# A nanobody against molybdopterin-guanine dinucleotide biosynthesis protein A

The binder covers a patch of helix, strand and loop on its target, molybdopterin-guanine dinucleotide biosynthesis protein A from Chloroflexales. This surface mixes nonpolar side chains with charged groups and exposed backbone.

Target sequence: MFARVQSVEPSDGQRVRVVFTTGEEREIDLSPYIATGPIFALVRTDPAFFRTVFVDGGTVAWPNGADIDPDVLYHGRTPPWAEATLYTEESRSR

Starting nanobody: QVQLQESGGGLVQPGGSLRLSCAASGTDSSLNQMGWYRQAPGKERELVASITRDDYIYYAESVEGRFTISRDNVKNTLYLQMNSLKPEDTAMYYCRDYSRNSWGQGTQVTVSS

Here is the predicted structure of the unmutated complex.
């Protein structure tokens, strides 16, 4: 149930390739998560700064202290073709 | 595990230069993503410069053009060349290893007329 990030690598644009501690690897578009908030201003507006992303205690983080909760990434954004409706209550029973 | 030790700080006149070093030691002391931070009295610690494993570099606006971050992967040492120093650069300077979430103990830089 707990998802933590084992590795993160920047990809094209505002996307990253994440390996979770579950072993699952995903490419995730971070734009919805960095769209607002002053701490994310540099992350969303400076492509060079976006690429400084690293793993900080299982989170996706940047050197200025911005971070994203890994559970948000794991539960809110599964494969790119999947809308949030893909994994309704039924997928949690497995 | 890594230990980080900064050196090269000191007292310098405005316009002067200093080169800070951060030596990594320990069982696995190879450098990956690294950064320099500074903290002046009464202020929060702030990012000065960072460098990724593939040598992508970021500088804070206040130091761009004056400071240069670099590293020597043979010596496992991170550097910060600081030129055209100003009184507002006075601070304790820390290096950070992002992959191991490790910090050095700091080295003092004082720029005074």
């Amino acid at each position: 149930m707990f998802a933590r990030v084992q590795s993160v690598e920047p990809s094209d644009g505002q996307r990253v390739r994440v390996v979770f501690t579950t072993g699952e690897e995903r490419e995730i578009d971070l734009s919805p998560y960095i769209a607002t908030g002053p701490i994310f201003a540099l992350v969303r507006t400076d492509p060079a700064f976006f690429r400084t992303v690293f793993v900080d205690g299982g989170t996706v983080a940047w050197p200025n202290g911005a971070d994203i909760d890994p559970d948000v990434l794991y539960h809110g954004r599964t494969p790119p073709w999947a809308e949030a409706t893909l994994y309704t209550e039924e997928s949690r029973s497995r | 595990q890594v230990q980080l030790q900064e050196s090269g700080g000191g007292l310098v006149q405005p316009g002067g230069s200093l080169r800070l070093s951060c030596a990594a030691s320990g069982t696995d002391s190879s450098l990956n993503q690294m950064g320099w931070y500074r903290q002046a009295p009464g202020k929060e610690r702030e990012l000065v410069a960072s460098i990724t494993r593939d040598d992508y570099i970021y500088y804070a606006e206040s130091v761009e053009g004056r400071f240069t971050i670099s590293r020597d992967n043979v010596k496992n040492t991170l550097y910060l060349q600081m030129n055209s120093l100003k009184p507002e650069d006075t601070a304790m300077y820390y290096c950070r290893d992002y992959s191991r979430n490790s910090w050095g103990q700091g080295t003092q830089v004082t720029v005074s007329s």

Residues are numbered sequentially along each chain, without an antibody scheme. The target's helical part presents Leu42, Ala48, Phe49, Arg51 and Thr52, a strand carries Phe54 and Asp56, and loops supply Asp46 and Pro63. Every structure and change in binding here is computed, with nothing measured. Each design is built from the incumbent, the best so far, and compared with it.

## The CDRs along the helical patch

What happens with Q33W, which puts a bulky indole in CDR1 where Gln33 hydrogen-bonds to the backbone of target Thr52? The result is a predicted loss. The tryptophan cannot be placed reliably, so it is only an inference that the ring disturbs that bond.

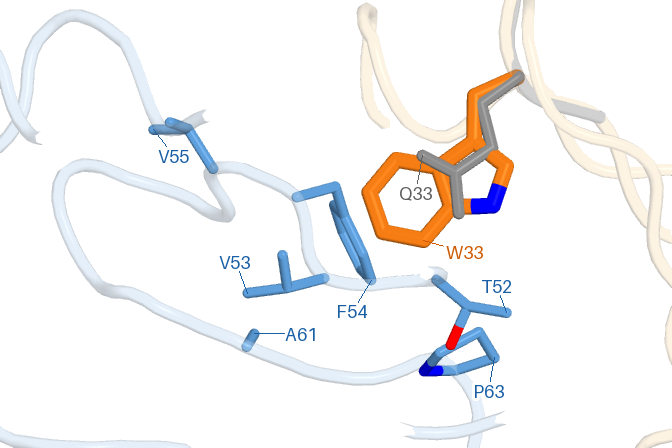
Q33W is overlaid on the earlier pose, with the old side chain gray, the new one orange and target residues, including Thr52, Phe54 and Pro63, blue. In every panel, a dashed line is a polar contact in that particular model; the text counts only contacts that most of the models share.

How does Y58D/R96S fare, given that Tyr58 in CDR2 rests on target Leu42 and Phe49, and Arg96 in CDR3 forms a salt bridge with target Asp56? The pair is predicted to destabilize the complex. No dependable pose emerges. Giving up either the aromatic contact or the charge pair could be responsible, and this design cannot separate them.

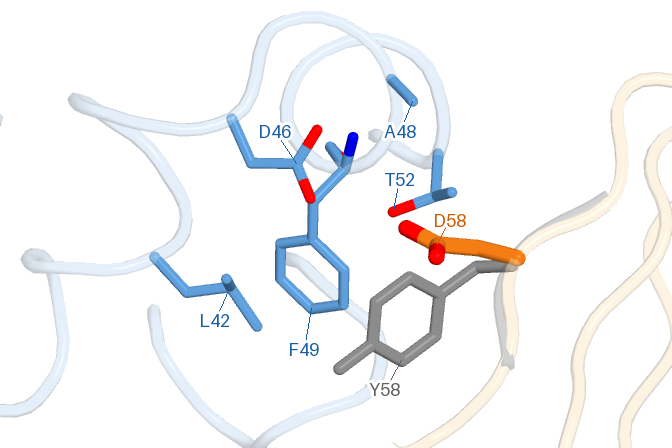
Y58D is overlaid on the earlier pose near target Leu42, Asp46 and Phe49.

Ser50 in CDR2 only grazes target Thr52 and Pro63, so what does S50I do? It brings a predicted gain, and this design becomes the incumbent. Ile50 sits snugly against the same residues, probably filling space that the small, polar serine leaves beside the threonine methyl and the proline ring.

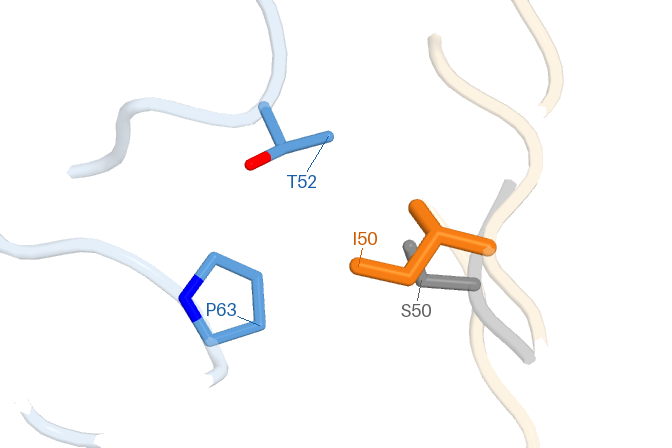
S50I is shown with target Thr52 and Pro63.

Binder Gln33 now leans on target Thr52 as well as bonding to its backbone. What follows from Q33L? The predicted loss is large. The new arrangement is uncertain, but a leucine side chain cannot form hydrogen bonds, which suggests that nonpolar bulk alone is insufficient here.

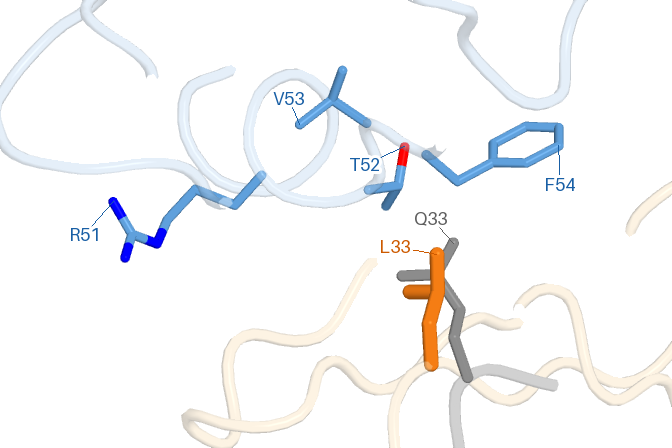
Q33L appears beside target Arg51, Thr52, Val53 and Phe54.

What about Y58H, which trades the tyrosine lying on target Leu42 and Phe49 for a smaller ring? This swap is predicted to stabilize the complex and joins S50I in the incumbent. His58 keeps those partners. Nearby, binder Tyr56 gains a hydrogen bond to target Asp46 and contact with Phe49 and Thr52, while binder Asp54 loses a salt bridge to target Arg51. The smaller ring may let Tyr56 settle against the helix.

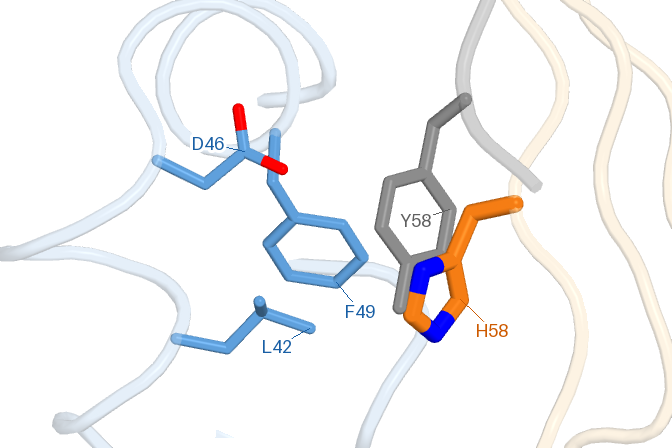
Y58H is shown with target Leu42, Asp46 and Phe49.

With Ile50 and His58 in place, how does Q33W behave, replacing the glutamine that touches target Thr52 and bonds to its backbone? A large predicted loss follows. Trp33 lies against target Thr52 and Phe54 but makes no backbone hydrogen bond, and the added aromatic contact apparently fails to compensate.

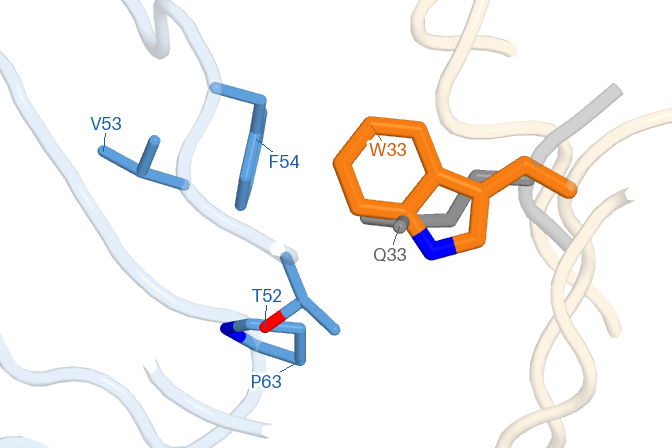
Q33W appears among target Thr52, Val53, Phe54 and Pro63.

## CDR2 beside target Asp46

Binder Tyr56 hydrogen-bonds to target Asp46 and covers Ala48, Phe49 and Thr52. What does Y56A change? It is predicted to destabilize the complex greatly. Alanine makes no lasting contact with the target, presumably because a methyl group offers neither the ring's reach nor a polar tip.

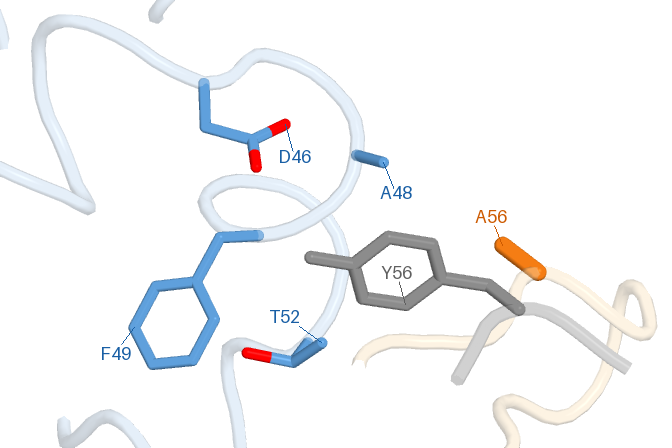
Y56A is shown with target Asp46, Ala48, Phe49 and Thr52.

And if Y56D puts a carboxylate in place of that same ring and its bond to target Asp46? Again the predicted loss is large. The aspartate finds no steady partner. Repulsion from Asp46 may contribute, although the alanine result suggests that removing the tyrosine is damaging enough.

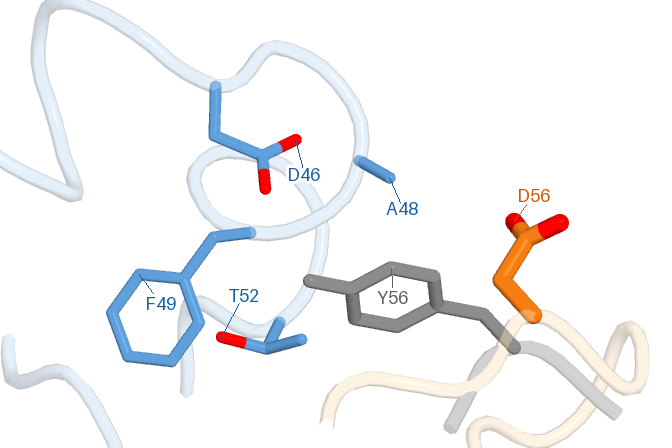
Y56D appears beside target Asp46, Ala48, Phe49 and Thr52.

## Between the strand and the helix

In CDR3, Tyr98 lies against target Phe54 and Pro63. How does the complex respond to Y98P? The swap is predicted to destabilize it sharply. Pro98 still meets Phe54 but no longer reaches Pro63, which may leave nonpolar surface uncovered.

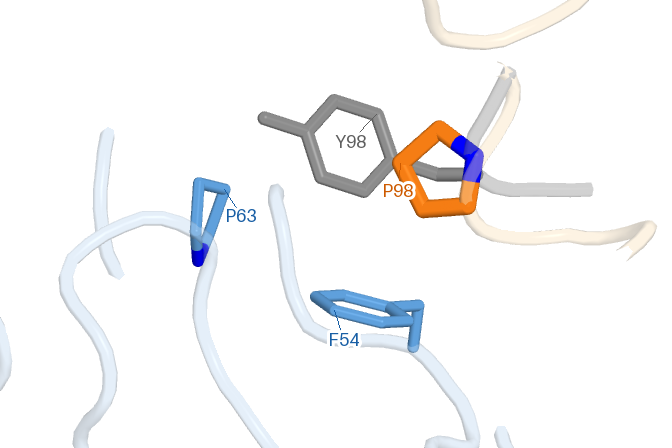
Y98P is shown with target Phe54 and Pro63.

What comes of R96H, where the binder's arginine rests on target Phe54 and pairs with Asp56? A large predicted loss results, with no trustworthy pose. Histidine is shorter and mostly uncharged at neutral pH, so it probably cannot sustain the salt bridge.

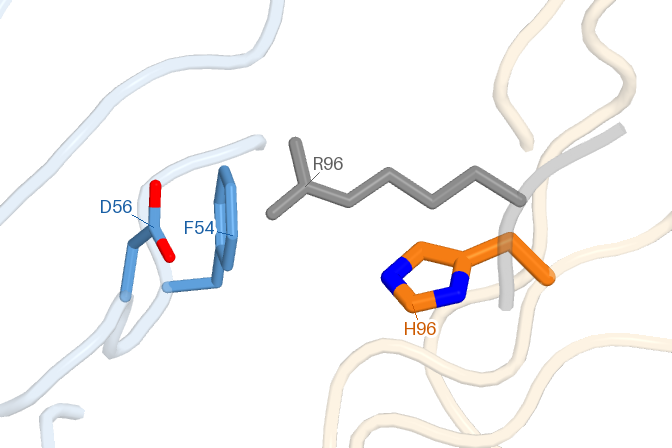
R96H appears beside target Phe54 and Asp56.

The binder's own Thr52, in CDR2, only brushes the target's Thr52. What does the larger side chain of T52L bring? It brings a large predicted loss. The pose is unresolved, and so faint an original contact does not explain the result. Crowding or a change in loop shape is possible.

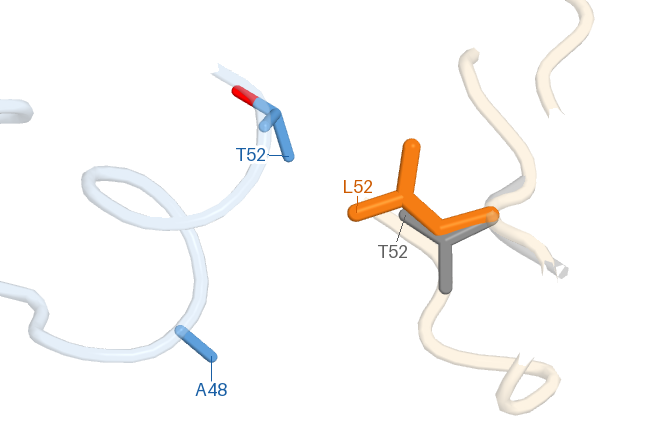
T52L is overlaid on the earlier pose near target Ala48 and Thr52.

What happens when Q33W/Y98P replaces both the glutamine bonded to target Thr52 and the tyrosine on target Phe54 and Pro63? Together the swaps give a predicted gain and are carried forward, although each alone is a large predicted loss against the same incumbent.

Trp33 now hydrogen-bonds to the backbone of target Thr52 and presses against Thr52, Phe54 and Pro63, while Pro98 touches Phe54. Binder Tyr56 also shifts some of its contact from target Thr52 to Asp46. Plausibly, proline frees room for the indole to adopt a bonding orientation, and the indole covers the Pro63 surface that tyrosine vacates. The effects of neighbouring swaps need not add up.

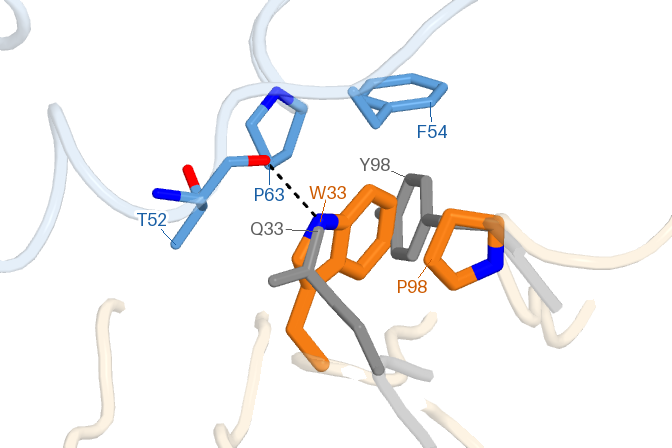
Q33W/Y98P is shown with target Thr52, Phe54 and Pro63.

Binder Pro98 now touches only target Phe54, so what does P98L do? It is predicted to destabilize the complex severely. Its contacts cannot be read with confidence, but leucine may crowd Trp33, as tyrosine perhaps does, or remove a useful constraint on the loop.

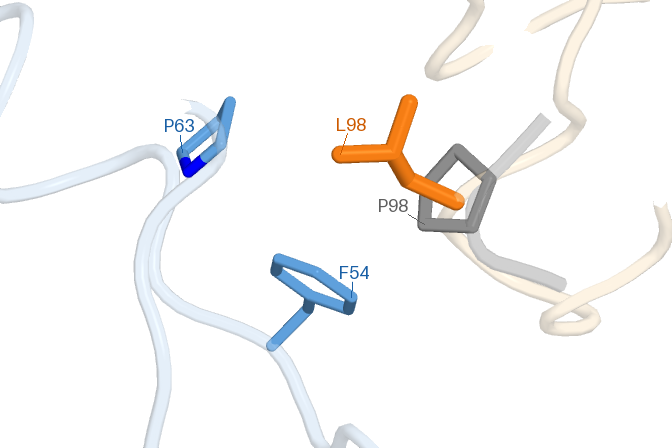
P98L appears beside target Phe54 and Pro63.

## The helix and its flanking loops

How does Y56G fare, removing the binder side chain that bonds to target Asp46 and lies across Asp46, Ala48 and Phe49? The predicted loss is large. Glycine holds no steady contact, and although binder Asp54 regains its salt bridge to target Arg51, that seems a poor exchange for the tyrosine.

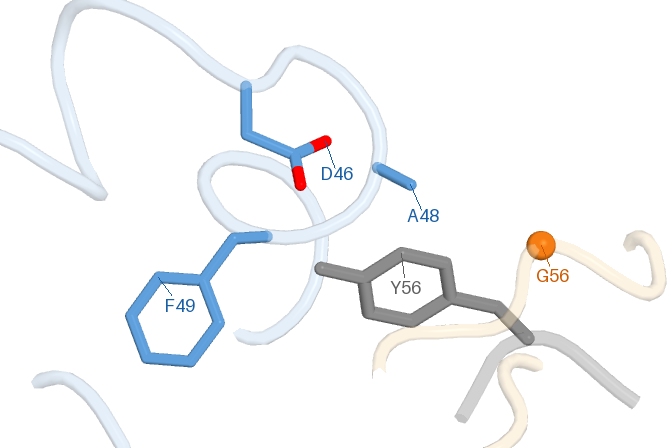
Y56G is shown with target Asp46, Ala48 and Phe49.

Asn32 in CDR1 lightly skims target Arg51, Thr52 and Val53. What is the effect of N32T? Predicted binding is essentially unchanged, and the incumbent keeps its asparagine. Threonine makes no persistent contact, suggesting that these glancing touches contribute little.

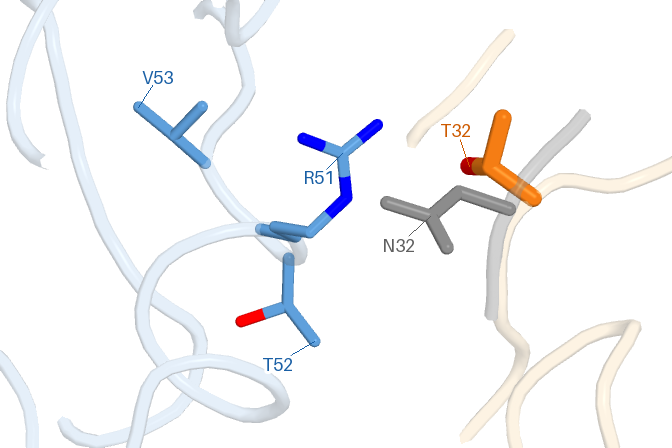
N32T appears beside target Arg51, Thr52 and Val53.

What if Y56V puts a branched, nonpolar side chain where the binder's tyrosine meets target Asp46, Ala48 and Phe49? The design shows a large predicted loss and yields no reliable pose. Alongside alanine, aspartate and glycine, valine points to a need for tyrosine's long ring, its hydroxyl or both.

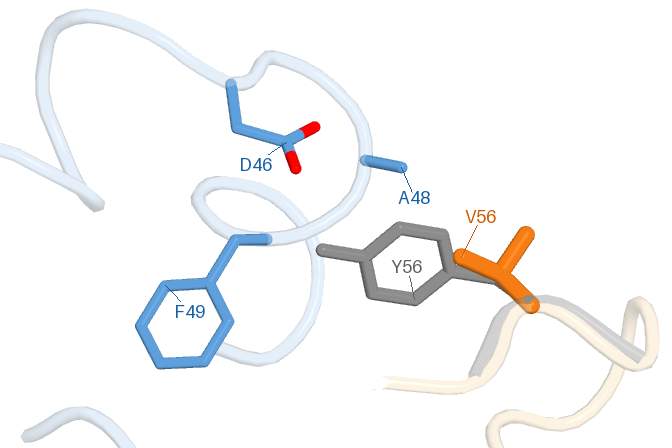
Y56V is overlaid on the earlier pose near target Asp46, Ala48 and Phe49.

Binder Trp33 bonds to the backbone of target Thr52 and spans Thr52, Phe54 and Pro63. Where does W33H lead? It is predicted to destabilize the complex strongly, and the new geometry is uncertain. Histidine can donate a hydrogen bond, but its smaller ring may be unable to do so while covering the surface beside Pro98.

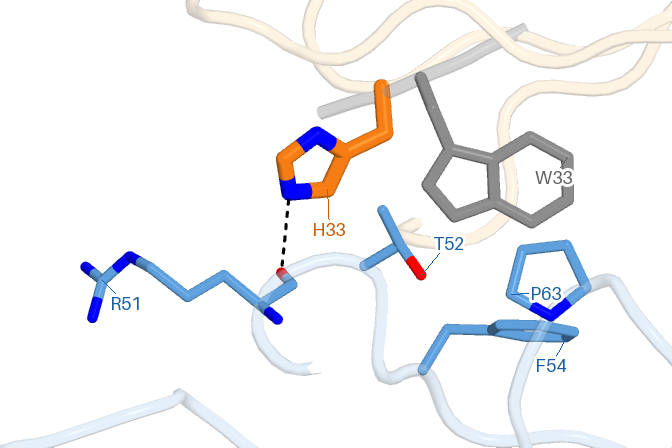
W33H is shown with target Arg51, Thr52, Phe54 and Pro63.

## The interface as a whole

The best design carries Q33W/S50I/Y58H/Y98P. It represents a large predicted gain over the starting nanobody, with moderate confidence in the modelled interface.

Its sequence: QVQLQESGGGLVQPGGSLRLSCAASGTDSSLNWMGWYRQAPGKERELVAIITRDDYIHYAESVEGRFTISRDNVKNTLYLQMNSLKPEDTAMYYCRDPSRNSWGQGTQVTVSS

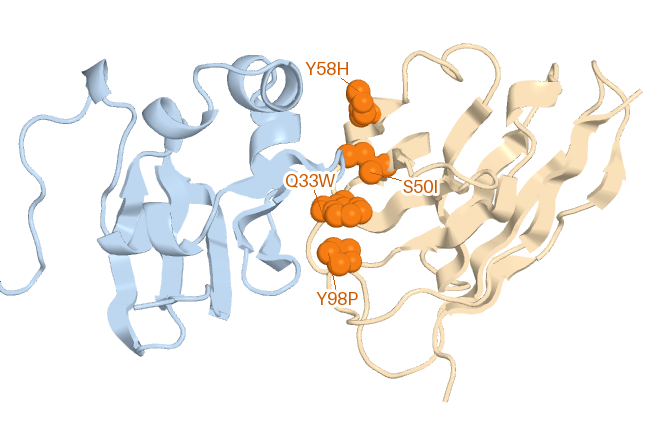
The whole final complex shows the target in pale blue and the binder in pale orange, with the side chains changed from the start as orange spheres.

So what does this target want from a binder? Around target Phe49 and Pro63, the predictions favor nonpolar cover from Ile50. Along the helical patch they favor a compact ring, His58, on target Leu42 and Phe49, with Tyr56 lying on the helix and bonding to target Asp46. At the strand they favor the long, positive Arg96 opposite target Asp56.

Binder position 33 does best when it hydrogen-bonds to the backbone of target Thr52, and the preferred arrangement pairs Trp33 with the small Pro98 over target Phe54. Framework Tyr37 bonds to the backbone of target Pro63, and Leu47 rests on target Pro63 and Asn64, though neither is tested by a swap.

The predictions argue against shortening binder Tyr56, replacing Arg96 with histidine, putting leucine at 33, 52 or 98, or reducing Trp33 to histidine. They favor introducing Trp33 and Pro98 only together.